# Nanobody against a Rhodocyclales DUF695 protein: the interface, mutation by mutation

The target is a DUF695 domain-containing protein from Rhodocyclales, and the binder is a nanobody. Residues are numbered sequentially along each chain.

Target sequence: MKLPIPRCLIHWFGALLFFAWVPVCQAQTQSALGPWLILERNLNEQPEIVSVIRDLPSKDIQQRFPVLLKIMWGYEALPNGLPTERDLILARKLYSGLDSLVGEQGIHAMTRTGGGGRTMYYYVKEAGTLNKGIRAFFDAYPPISVKVVASKDPSWQRVREMLSAIKR

Starting nanobody, the parent sequence for the first variant: DVQLQESGGGLVQAGGSLRLSCAASGSSVNSGMMGWWRQAPGKEREFVARIWPGDGPYLADSVKGRFTISIDSAENTLALQMNRLKPEDTAVYYCFAVIKGAYWGQGTQVTVSS

The two are predicted to dock like this:
């Protein structure tokens, strides 16, 4: 069956009919950094959904948030590794809470979803106190088990790599 | 700039009841997730209950049916009603909020005697 899609719409997730006409550029959220790209990739023969800021922020902003904080958790997946609609509803609550928890300490730059797992990428001023708050937040959502990994990335290389891969 | 202040702790006999309150300042209790954690001596802090406005409460299995969590928007407070208390409920109870940041209260002691 064909989807009645505007040129920018990412097509089909499972039943997928109503996203086929939404342009990627029209899927922007109210990011402080500007517009977002949302797209599907193949990773190991399965779909992966990437949401990433379209443009890197100024170097001043990058320098203020030099630590990449990856927040990772699993979900019950469909056979193709993507989440069910019920899990997507839970994920939006988790996204909202994590954005609020990080607050002015960081910037959400990318999310990757696929293979039964989700990774949120925040650039933060420092990771120290955020780890405890994140773990407490997820303790309120059993059976979710969260992994939090921090690393130095003052040039925002992880986002640059994704944007380069998309433009090929 | 959010501050949380707990109150209502104390000493109570097993089978008794207590009501804990958490006063929030600097933001509305309706602006995010709020909840209660507790820490017994020598143990790690553990989840007790959470509430997300418009989504209803969720409680840990160990306290379901005995504890109730609620928000009073007029007083800008979070409450934990604790009934049928047991000695294993003895702990410092902490208010926690995710409202443009993560914030903890200073805690209130609950002691349940046999």
């Amino acid at each position: 069956m064909k989807l009645p899609i505007p040129r920018c719409l990412i097509h089909w997730f499972g039943a997928l009919l109503f996203f086929a006409w939404v342009p990627v550029c029209q899927a922007q959220t109210q990011s402080a950094l500007g517009p977002w790209l949302i797209l599907e990739r193949n990773l190991n023969e399965q779909p992966e959904i990437v949401s990433v800021i379209r443009d890197l922020p100024s170097k001043d902003i990058q320098q203020r948030f030099p630590v990449l904080l990856k927040i990772m958790w699993g979900y019950e997946a469909l056979p193709n590794g993507l989440p069910t609609e019920r899990d997507l509803i839970l994920a939006r609550k988790l996204y909202s809470g994590l954005d609020s928890l990080v607050g002015e300490q960081g910037i959400h730059a990318m999310t990757r979803t696929g293979g039964g797992g989700r990774t949120m990428y925040y650039y933060v001023k420092e990771a120290g106190t955020l780890n405890k708050g994140i773990r407490a937040f997820f303790d309120a959502y059993p059976p979710i088990s969260v992994k939090v990994v921090a690393s130095k990335d003052p040039s925002w290389q992880r986002v640059r790599e994704m944007l380069s891969a998309i433009k090929r | 700039d959010v501050q949380l202040q707990e109150s209502g702790g104390g000493l109570v006999q097993a089978g008794g009841s207590l009501r804990l309150s958490c006063a929030a300042s600097g933001s509305s209790v309706n602006s995010g997730m709020m909840g209660w954690w507790r820490q017994a001596p020598g143990k790690e802090r553990e989840f007790v209950a959470r509430i997300w406005p418009g989504d209803g409460p969720y409680l840990a299995d160990s306290v379901k049916g005995r504890f109730t969590i609620s928000i009073d928007s007029a007083e800008n407070t979070l409450a934990l009603q604790m009934n049928r208390l047991k000695p294993e409920d003895t702990a410092v109870y902490y208010c926690f909020a995710v409202i443009k940041g993560a914030y903890w209260g200073q805690g209130t002691q609950v002691t349940v005697s046999s």

Nothing here was measured in a lab: the structures are computed models, and each effect was called from a structure prediction model's own score for the interface.

## CDR3 turn and CDR1

The first variant carried two mutations, tyrosine 58 to histidine in CDR2 and glycine 101 to serine in CDR3. In the parent sequence, Tyr58 rested against the target's Pro142, while the backbone of Gly101 hydrogen-bonded to the backbone of the target's Ser100. For this double variant, predicted affinity for the target relative to the parent sequence fell sharply. The model could not place either new residue with confidence, so there were no new contacts to interpret. One possible reason is that a side chain at 101, where glycine has none, crowded a spot where the backbone sits close to the target. The histidine could equally have contributed.

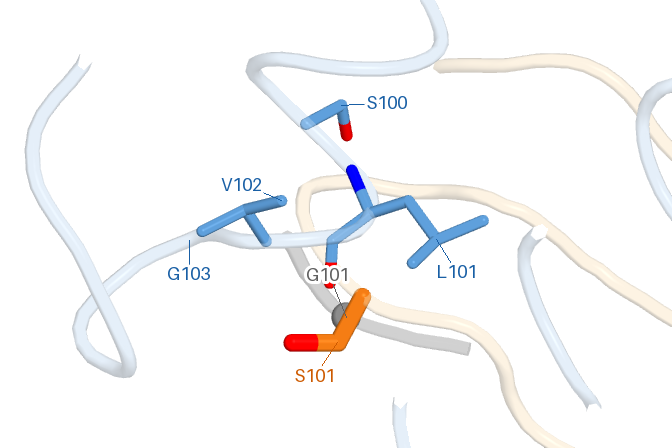
Close-up of glycine 101 to serine, laid onto the earlier design's pose, with the old side chain in gray, the new one in orange and target residues including Ser100 and Leu101 in blue. Throughout, dashed lines are the polar contacts of just the one model drawn; the discussion ignores those that don't recur across predictions.

Next came methionine 33 to phenylalanine, in CDR1. Met33 had been in contact with the target's Phe137. Relative to the parent sequence, the mutation was predicted to bind better, by a plain margin. Phe33 kept Phe137 and also reached the target's Ala140 and Tyr141, and the binder's Phe96 picked up a contact with the target's Gly133. The likely reason is that a flat aromatic ring suits a patch that is itself partly aromatic. Phe33 was carried forward into the new parent sequence.

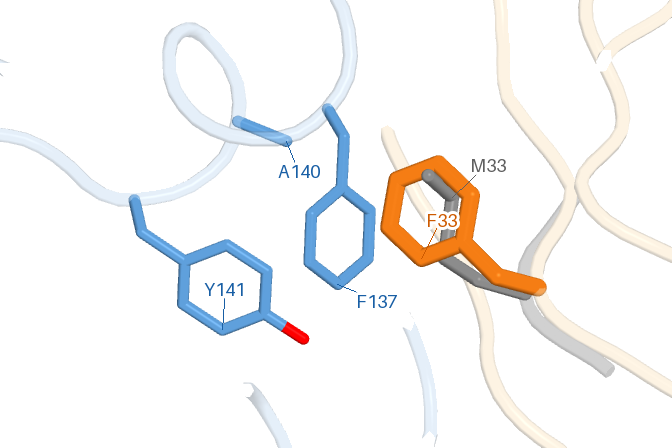
Close-up of methionine 33 to phenylalanine, with the target's Phe137, Ala140 and Tyr141.

## Tyr58 and the Gly101–Ala102 pair

The following variant combined tyrosine 58 to methionine with alanine 102 to glycine. Tyr58 still lay on the target's Pro142, and Ala102, in CDR3, sat against the target's Leu101. Introducing the pair into the binder was predicted to lower its affinity for the target. Met58 held on to Pro142, but Gly102 had only a marginal contact with Leu101, as expected when a methyl group is removed. The side chain of the binder's Arg50 also lost its hydrogen bond to the backbone of the target's Ala140, although Trp104 gained a contact with Lys132. This variant alone could not say which mutation did the damage.

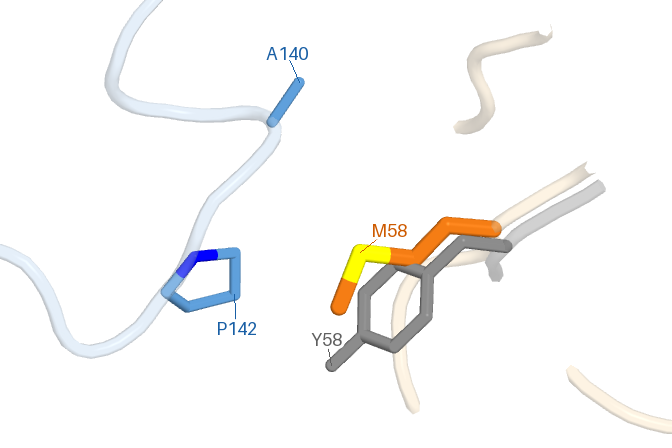
Close-up of tyrosine 58 to methionine, with the target's Ala140 and Pro142.

Glycine 101 to glutamine was then paired with alanine 102 to leucine. Gly101 still had its backbone-to-backbone hydrogen bond with the target's Ser100, and Ala102 its contact with Leu101. Relative to the parent sequence, the two mutations were predicted to make the interaction with the target much weaker. Neither side chain was placed reliably. Both replacements are considerably bulkier than the originals, so crowding is a reasonable guess, though the pair cannot be pulled apart.

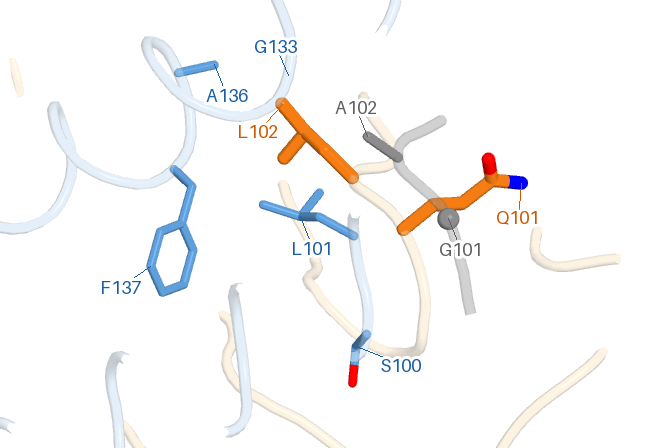
Close-up of alanine 102 to leucine and glycine 101 to glutamine, with target residues including Ser100, Leu101 and Phe137.

Tyrosine 58 to methionine was also tried by itself, again replacing a residue that touched the target's Pro142. What it produced, where the target was concerned, was weaker predicted binding. Met58 now leaned on Tyr141 instead of Pro142. Arg50 lost its hydrogen bond to the backbone of Ala140, and the binder's Trp52 lost its contact with the target's Gly97. The methionine was therefore enough to cause a predicted drop in this background, perhaps because it did not support its neighbors as the tyrosine had. That leaves the effect of glycine at 102 unresolved.

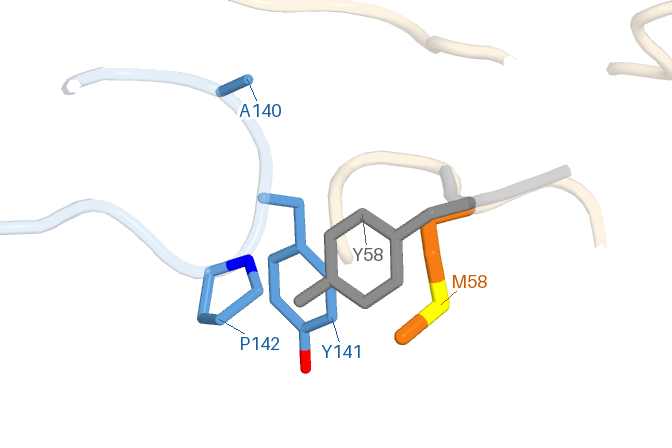
Close-up of tyrosine 58 to methionine as a single mutation, with the target's Ala140, Tyr141 and Pro142.

## The middle of the interface and the Lys93 contact

Another double variant changed phenylalanine 33 to isoleucine and arginine 50 to glutamine. Phe33 covered the target's Phe137, Ala140 and Tyr141. Arg50 lay against Ala140 and Tyr141, with its side chain hydrogen-bonded to the backbone of Ala140. For this variant, predicted affinity relative to the parent sequence fell by a large margin. The new side chains had no trustworthy placement. Isoleucine has no ring and glutamine is shorter and uncharged, so either change could have cost contacts at the center of the interface.

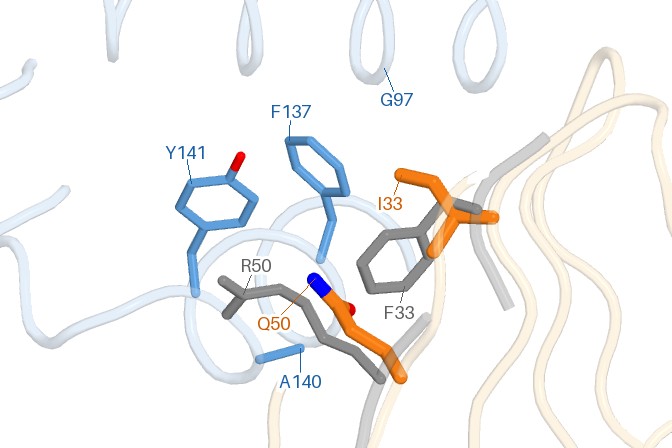
Close-up of phenylalanine 33 to isoleucine and arginine 50 to glutamine, with the target's Gly97, Phe137, Ala140 and Tyr141.

Alanine 102 to histidine came as a single mutation, at the residue touching the target's Leu101. Relative to the parent sequence, it was predicted to bind much worse. Yet His102 appeared to gain contacts: it kept Leu101, added Thr129 and Gly133, and its side chain hydrogen-bonded to the backbone of Thr129. The contacts do not explain the fall, which is a useful warning against judging a mutation by how many neighbors it has.

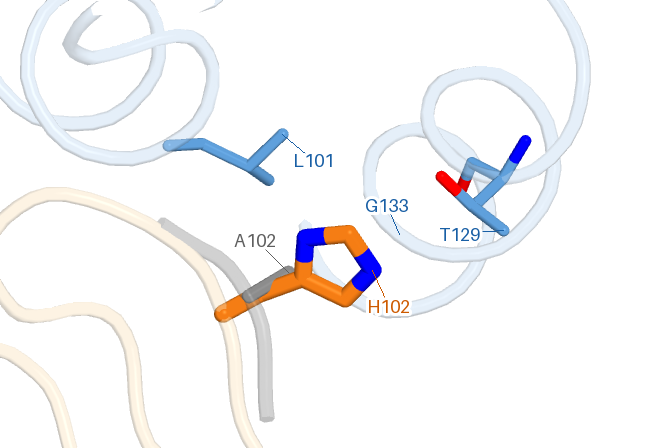
Close-up of alanine 102 to histidine, with the target's Leu101, Thr129 and Gly133.

Position 58 came up again with tyrosine 58 to asparagine, once more at the Pro142 contact. Introducing it into the binder was predicted to lower its affinity for the target, plainly rather than drastically. Asn58 had no lasting contact with the target. A small polar side chain offers little to a proline, which probably accounts for the loss.

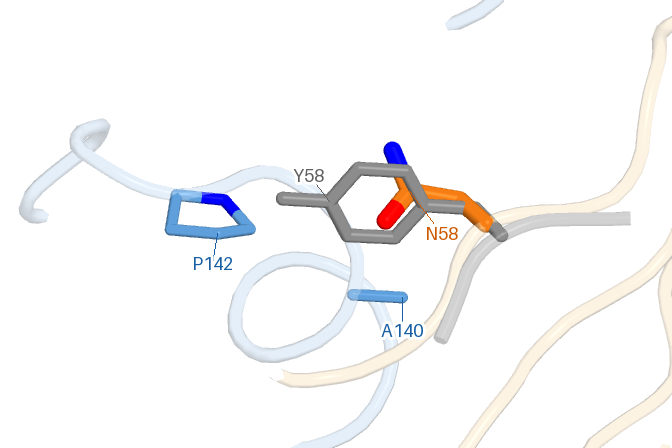
Close-up of tyrosine 58 to asparagine, with the target's Ala140 and Pro142.

Aspartate 55 to tryptophan altered the one salt bridge in the interface, between the binder's Asp55 and the target's Lys93. Relative to the parent sequence, this mutation was predicted to make the interaction with the target much weaker. Trp55 could not be positioned with any certainty. The simplest reading is that the negative charge opposite Lys93 was gone, and a large neutral ring did not make up for it.

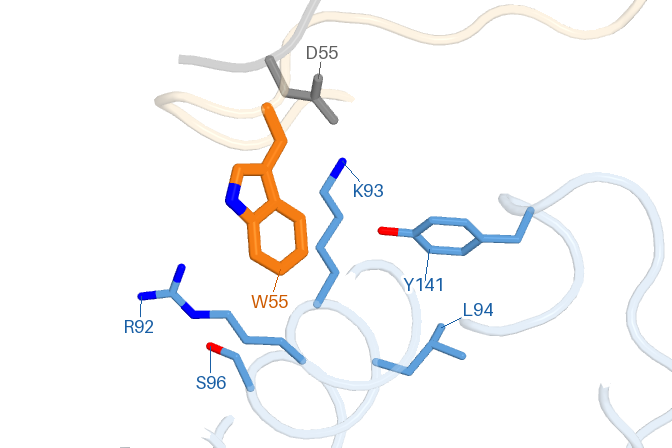
Close-up of aspartate 55 to tryptophan, with target residues including Lys93, Ser96 and Tyr141.

Tyrosine 58 to asparagine then returned together with isoleucine 99 to methionine in CDR3. Tyr58 was on Pro142 as before, and Ile99 just grazed the target's Ser100. What the pair produced, where the target was concerned, was much weaker predicted binding. Neither residue was confidently placed. Asn58 alone had cost less, so the methionine at 99 may have added to the harm, but it was never tested separately.

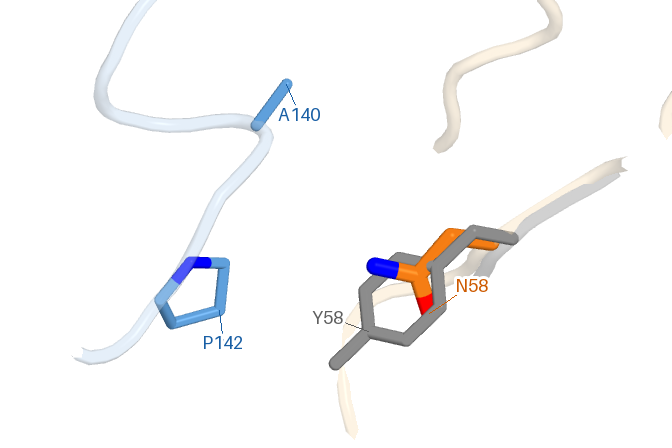
Close-up of tyrosine 58 to asparagine in the double variant, with the target's Ala140 and Pro142.

## CDR3 hydrophobics and the CDR2 loop

Phenylalanine 96 to tyrosine added a single hydroxyl group to a CDR3 ring that rested on the target's Gly133 and Ala136. For this variant, predicted affinity relative to the parent sequence fell heavily. Tyr96 had no dependable placement. The probable cause is that the surface facing this ring is nonpolar and close, leaving little welcome for an extra polar group.

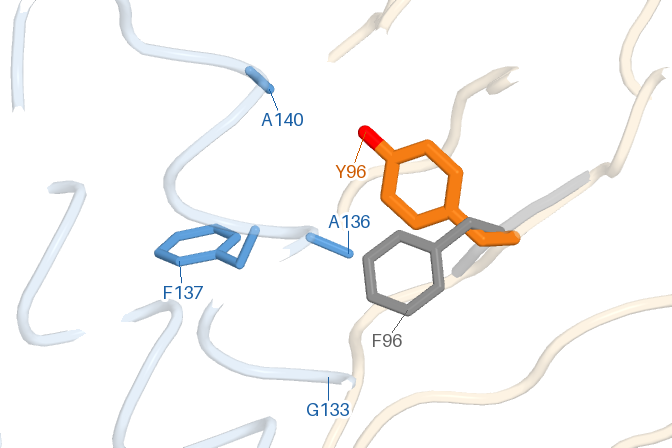
Close-up of phenylalanine 96 to tyrosine, laid onto the earlier design's pose, with the target's Gly133, Ala136, Phe137 and Ala140.

The next variant joined proline 57 to threonine, in CDR2, with valine 98 to isoleucine, in CDR3. Pro57 had no steady contact with the target, while Val98 touched Ser100 and Leu101. Relative to the parent sequence, the pair was expected to bind better, again by a plain margin. Thr57 stayed clear of the target. Ile98 kept both of its neighbors and reached Phe137 as well, even though Arg50 lost its hydrogen bond to the backbone of Ala140. The longer hydrophobic side chain at 98 is the likelier source of the gain, but the two mutations were not separated. Both went into the new parent sequence.

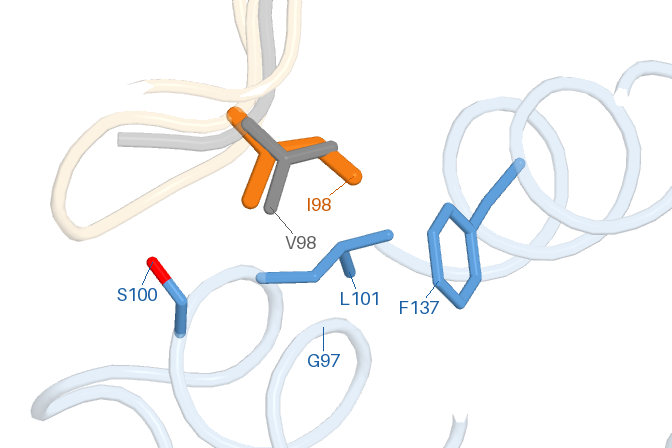
Close-up of valine 98 to isoleucine, with the target's Gly97, Ser100, Leu101 and Phe137.

Glycine 54 to isoleucine was then combined with tyrosine 58 to methionine. Gly54 had no steady contact with the target, and Tyr58 sat on Pro142. Introducing the two together was predicted to raise the binder's affinity for the target. Ile54 lay against Lys93, while Met58 only brushed Ala140. Around them, Trp37 gained a hydrogen bond to the target's Asp139, Arg50 gained one to Tyr141, and Trp104 touched Lys132. Met58 had been unfavorable earlier without Ile54, so the new hydrophobic contact at 54 may have outweighed it, although the rest of the parent sequence had changed too. Both mutations were carried forward.

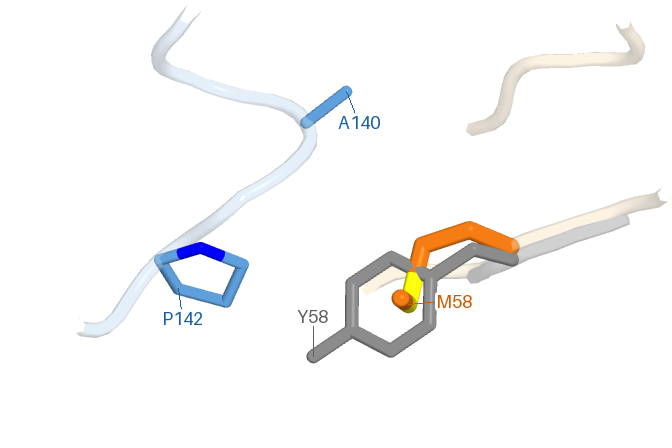
Close-up of tyrosine 58 to methionine in the double variant, with the target's Ala140 and Pro142.

Tryptophan 52 to leucine and isoleucine 54 to aspartate came next. Trp52, in CDR2, covered the target's Lys93, Gly97 and Phe137, and Ile54 touched Lys93. Relative to the parent sequence, the pair was predicted to make the interaction with the target much weaker. Leu52 kept only a faint contact, with Tyr141, and Asp54 had no steady one despite the nearby lysine. The hydrogen bonds from Trp37 to Asp139 and from Arg50 to Tyr141 also disappeared. Loss of the broad tryptophan surface is a likely contributor.

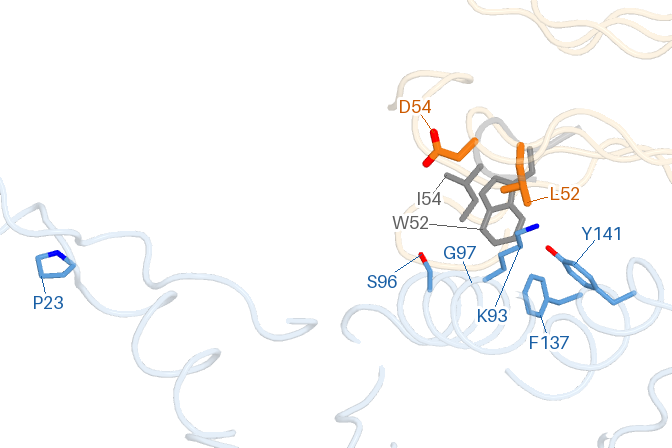
Close-up of tryptophan 52 to leucine and isoleucine 54 to aspartate, with target residues including Lys93, Gly97, Phe137 and Tyr141.

Isoleucine 98 to leucine was paired with glycine 101 to isoleucine. Ile98 touched the target's Ser100, Leu101 and Phe137, and Gly101 still had its backbone pairing with Ser100. What the two mutations produced, where the target was concerned, was much weaker predicted binding. Their positions in the model were too uncertain to read. A bulky side chain in place of Gly101 is a plausible culprit, in line with the serine and glutamine variants, but leucine at 98 cannot be cleared.

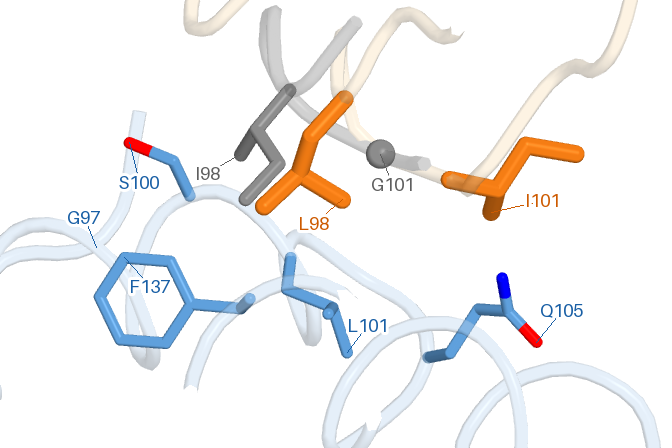
Close-up of isoleucine 98 to leucine and glycine 101 to isoleucine, with target residues including Ser100, Leu101 and Phe137.

## CDR1 away from the contact surface, and Trp52

Valine 29 to leucine and methionine 34 to valine both fell in CDR1, at residues with no steady contact with the target. For this variant, predicted affinity relative to the parent sequence stayed about level. The new residues made no contact either, and the only loss was Trp37's packing against Asp139. Swapping one hydrophobic residue for another away from the target would be expected to matter little. The parent sequence was kept.

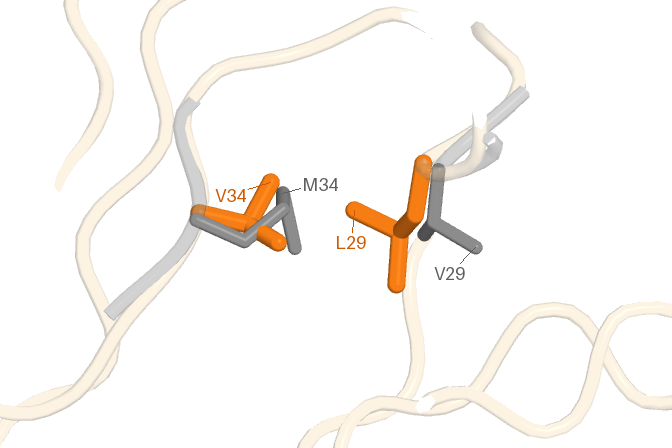
Close-up of valine 29 to leucine and methionine 34 to valine, with no target residue close enough to be drawn.

Methionine 34 to valine appeared again, now with asparagine 30 to serine, another CDR1 residue without a steady target contact. Relative to the parent sequence, the pair was predicted to bind about the same. Ser30 and Val34 stayed off the target, while Trp37 lost its packing on Asp139 and Arg50 its packing on Ala140. Those small shifts had no clear predicted cost, and the parent sequence again stood.

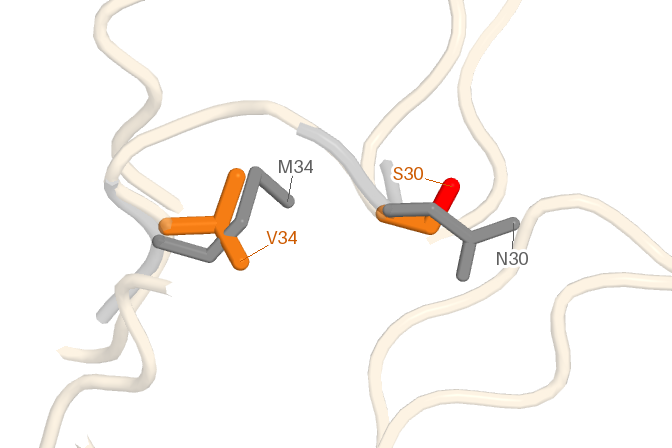
Close-up of asparagine 30 to serine and methionine 34 to valine, with no target residue close enough to be drawn.

Tryptophan 52 to arginine replaced the ring lying over the target's Lys93, Gly97 and Phe137. Introducing it into the binder was predicted to lower its affinity for the target by a large margin. Arg52 had no reliable placement. The swap removed an aromatic surface and brought a positive charge toward Lys93, which is also positive, so both effects may have counted.

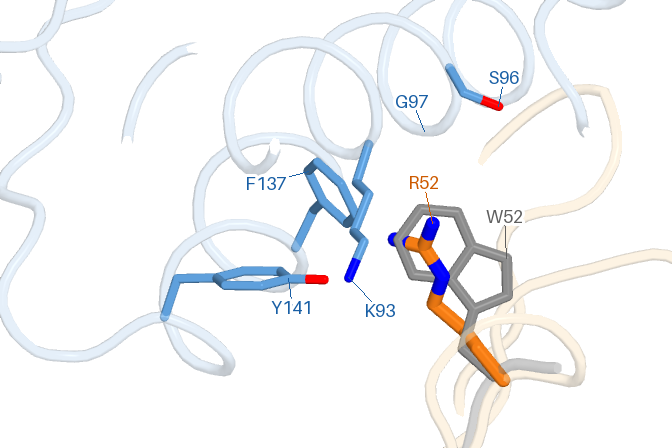
Close-up of tryptophan 52 to arginine, laid onto the earlier design's pose, with target residues including Lys93, Gly97 and Phe137.

The best design was therefore the parent sequence that came out of the Ile54 and Met58 variant. It carried Phe33, Ile54, Thr57, Met58 and Ile98, and its predicted gain over the starting nanobody was large.

Final nanobody: DVQLQESGGGLVQAGGSLRLSCAASGSSVNSGFMGWWRQAPGKEREFVARIWPIDGTMLADSVKGRFTISIDSAENTLALQMNRLKPEDTAVYYCFAIIKGAYWGQGTQVTVSS

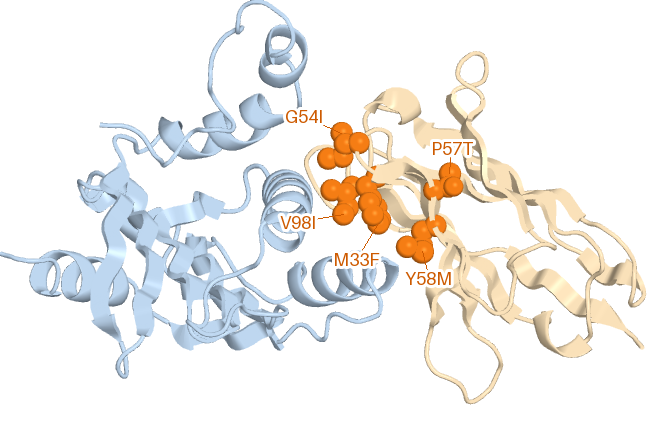
The whole final complex, with the target in pale blue, the binder in pale orange and the side chains that differ from the start shown as orange spheres.

## What this target wants from a binder

The predictions favor a mostly hydrophobic, aromatic surface laid over the target's Gly97, Leu101, Ala136, Phe137 and Ala140. Phenylalanine was preferred to methionine at 33, and phenylalanine to tyrosine at 96. Tryptophan looks important at 52, where arginine alone was costly and leucine failed alongside a second mutation. At 98, isoleucine is favored over valine, with the caveat that threonine 57 arrived with it.

Around that patch, the target's Lys93 calls for an acidic partner at 55 and seems to accept a hydrophobic one at 54. Arg50 is worth keeping for its contacts with Ala140 and Tyr141, though its only replacement was tested together with a change at 33.

The CDR3 turn favors small residues. Every replacement of Gly101 came with a large predicted loss, always in company with another mutation. At 102, histidine was predicted to be harmful by itself, and leucine and glycine did poorly in pairs.

Position 58 depends on its surroundings: methionine and asparagine were each unfavorable while residue 54 was glycine, yet methionine was acceptable once isoleucine 54 came with it. The pairs tested at 29, 30 and 34, away from the target, changed little.

The things to avoid are bulk at the CDR3 turn, added polarity at 96, and positive charge near Lys93. Arg45 also sits close to the target's Lys132, a pairing of like charges that was never tested.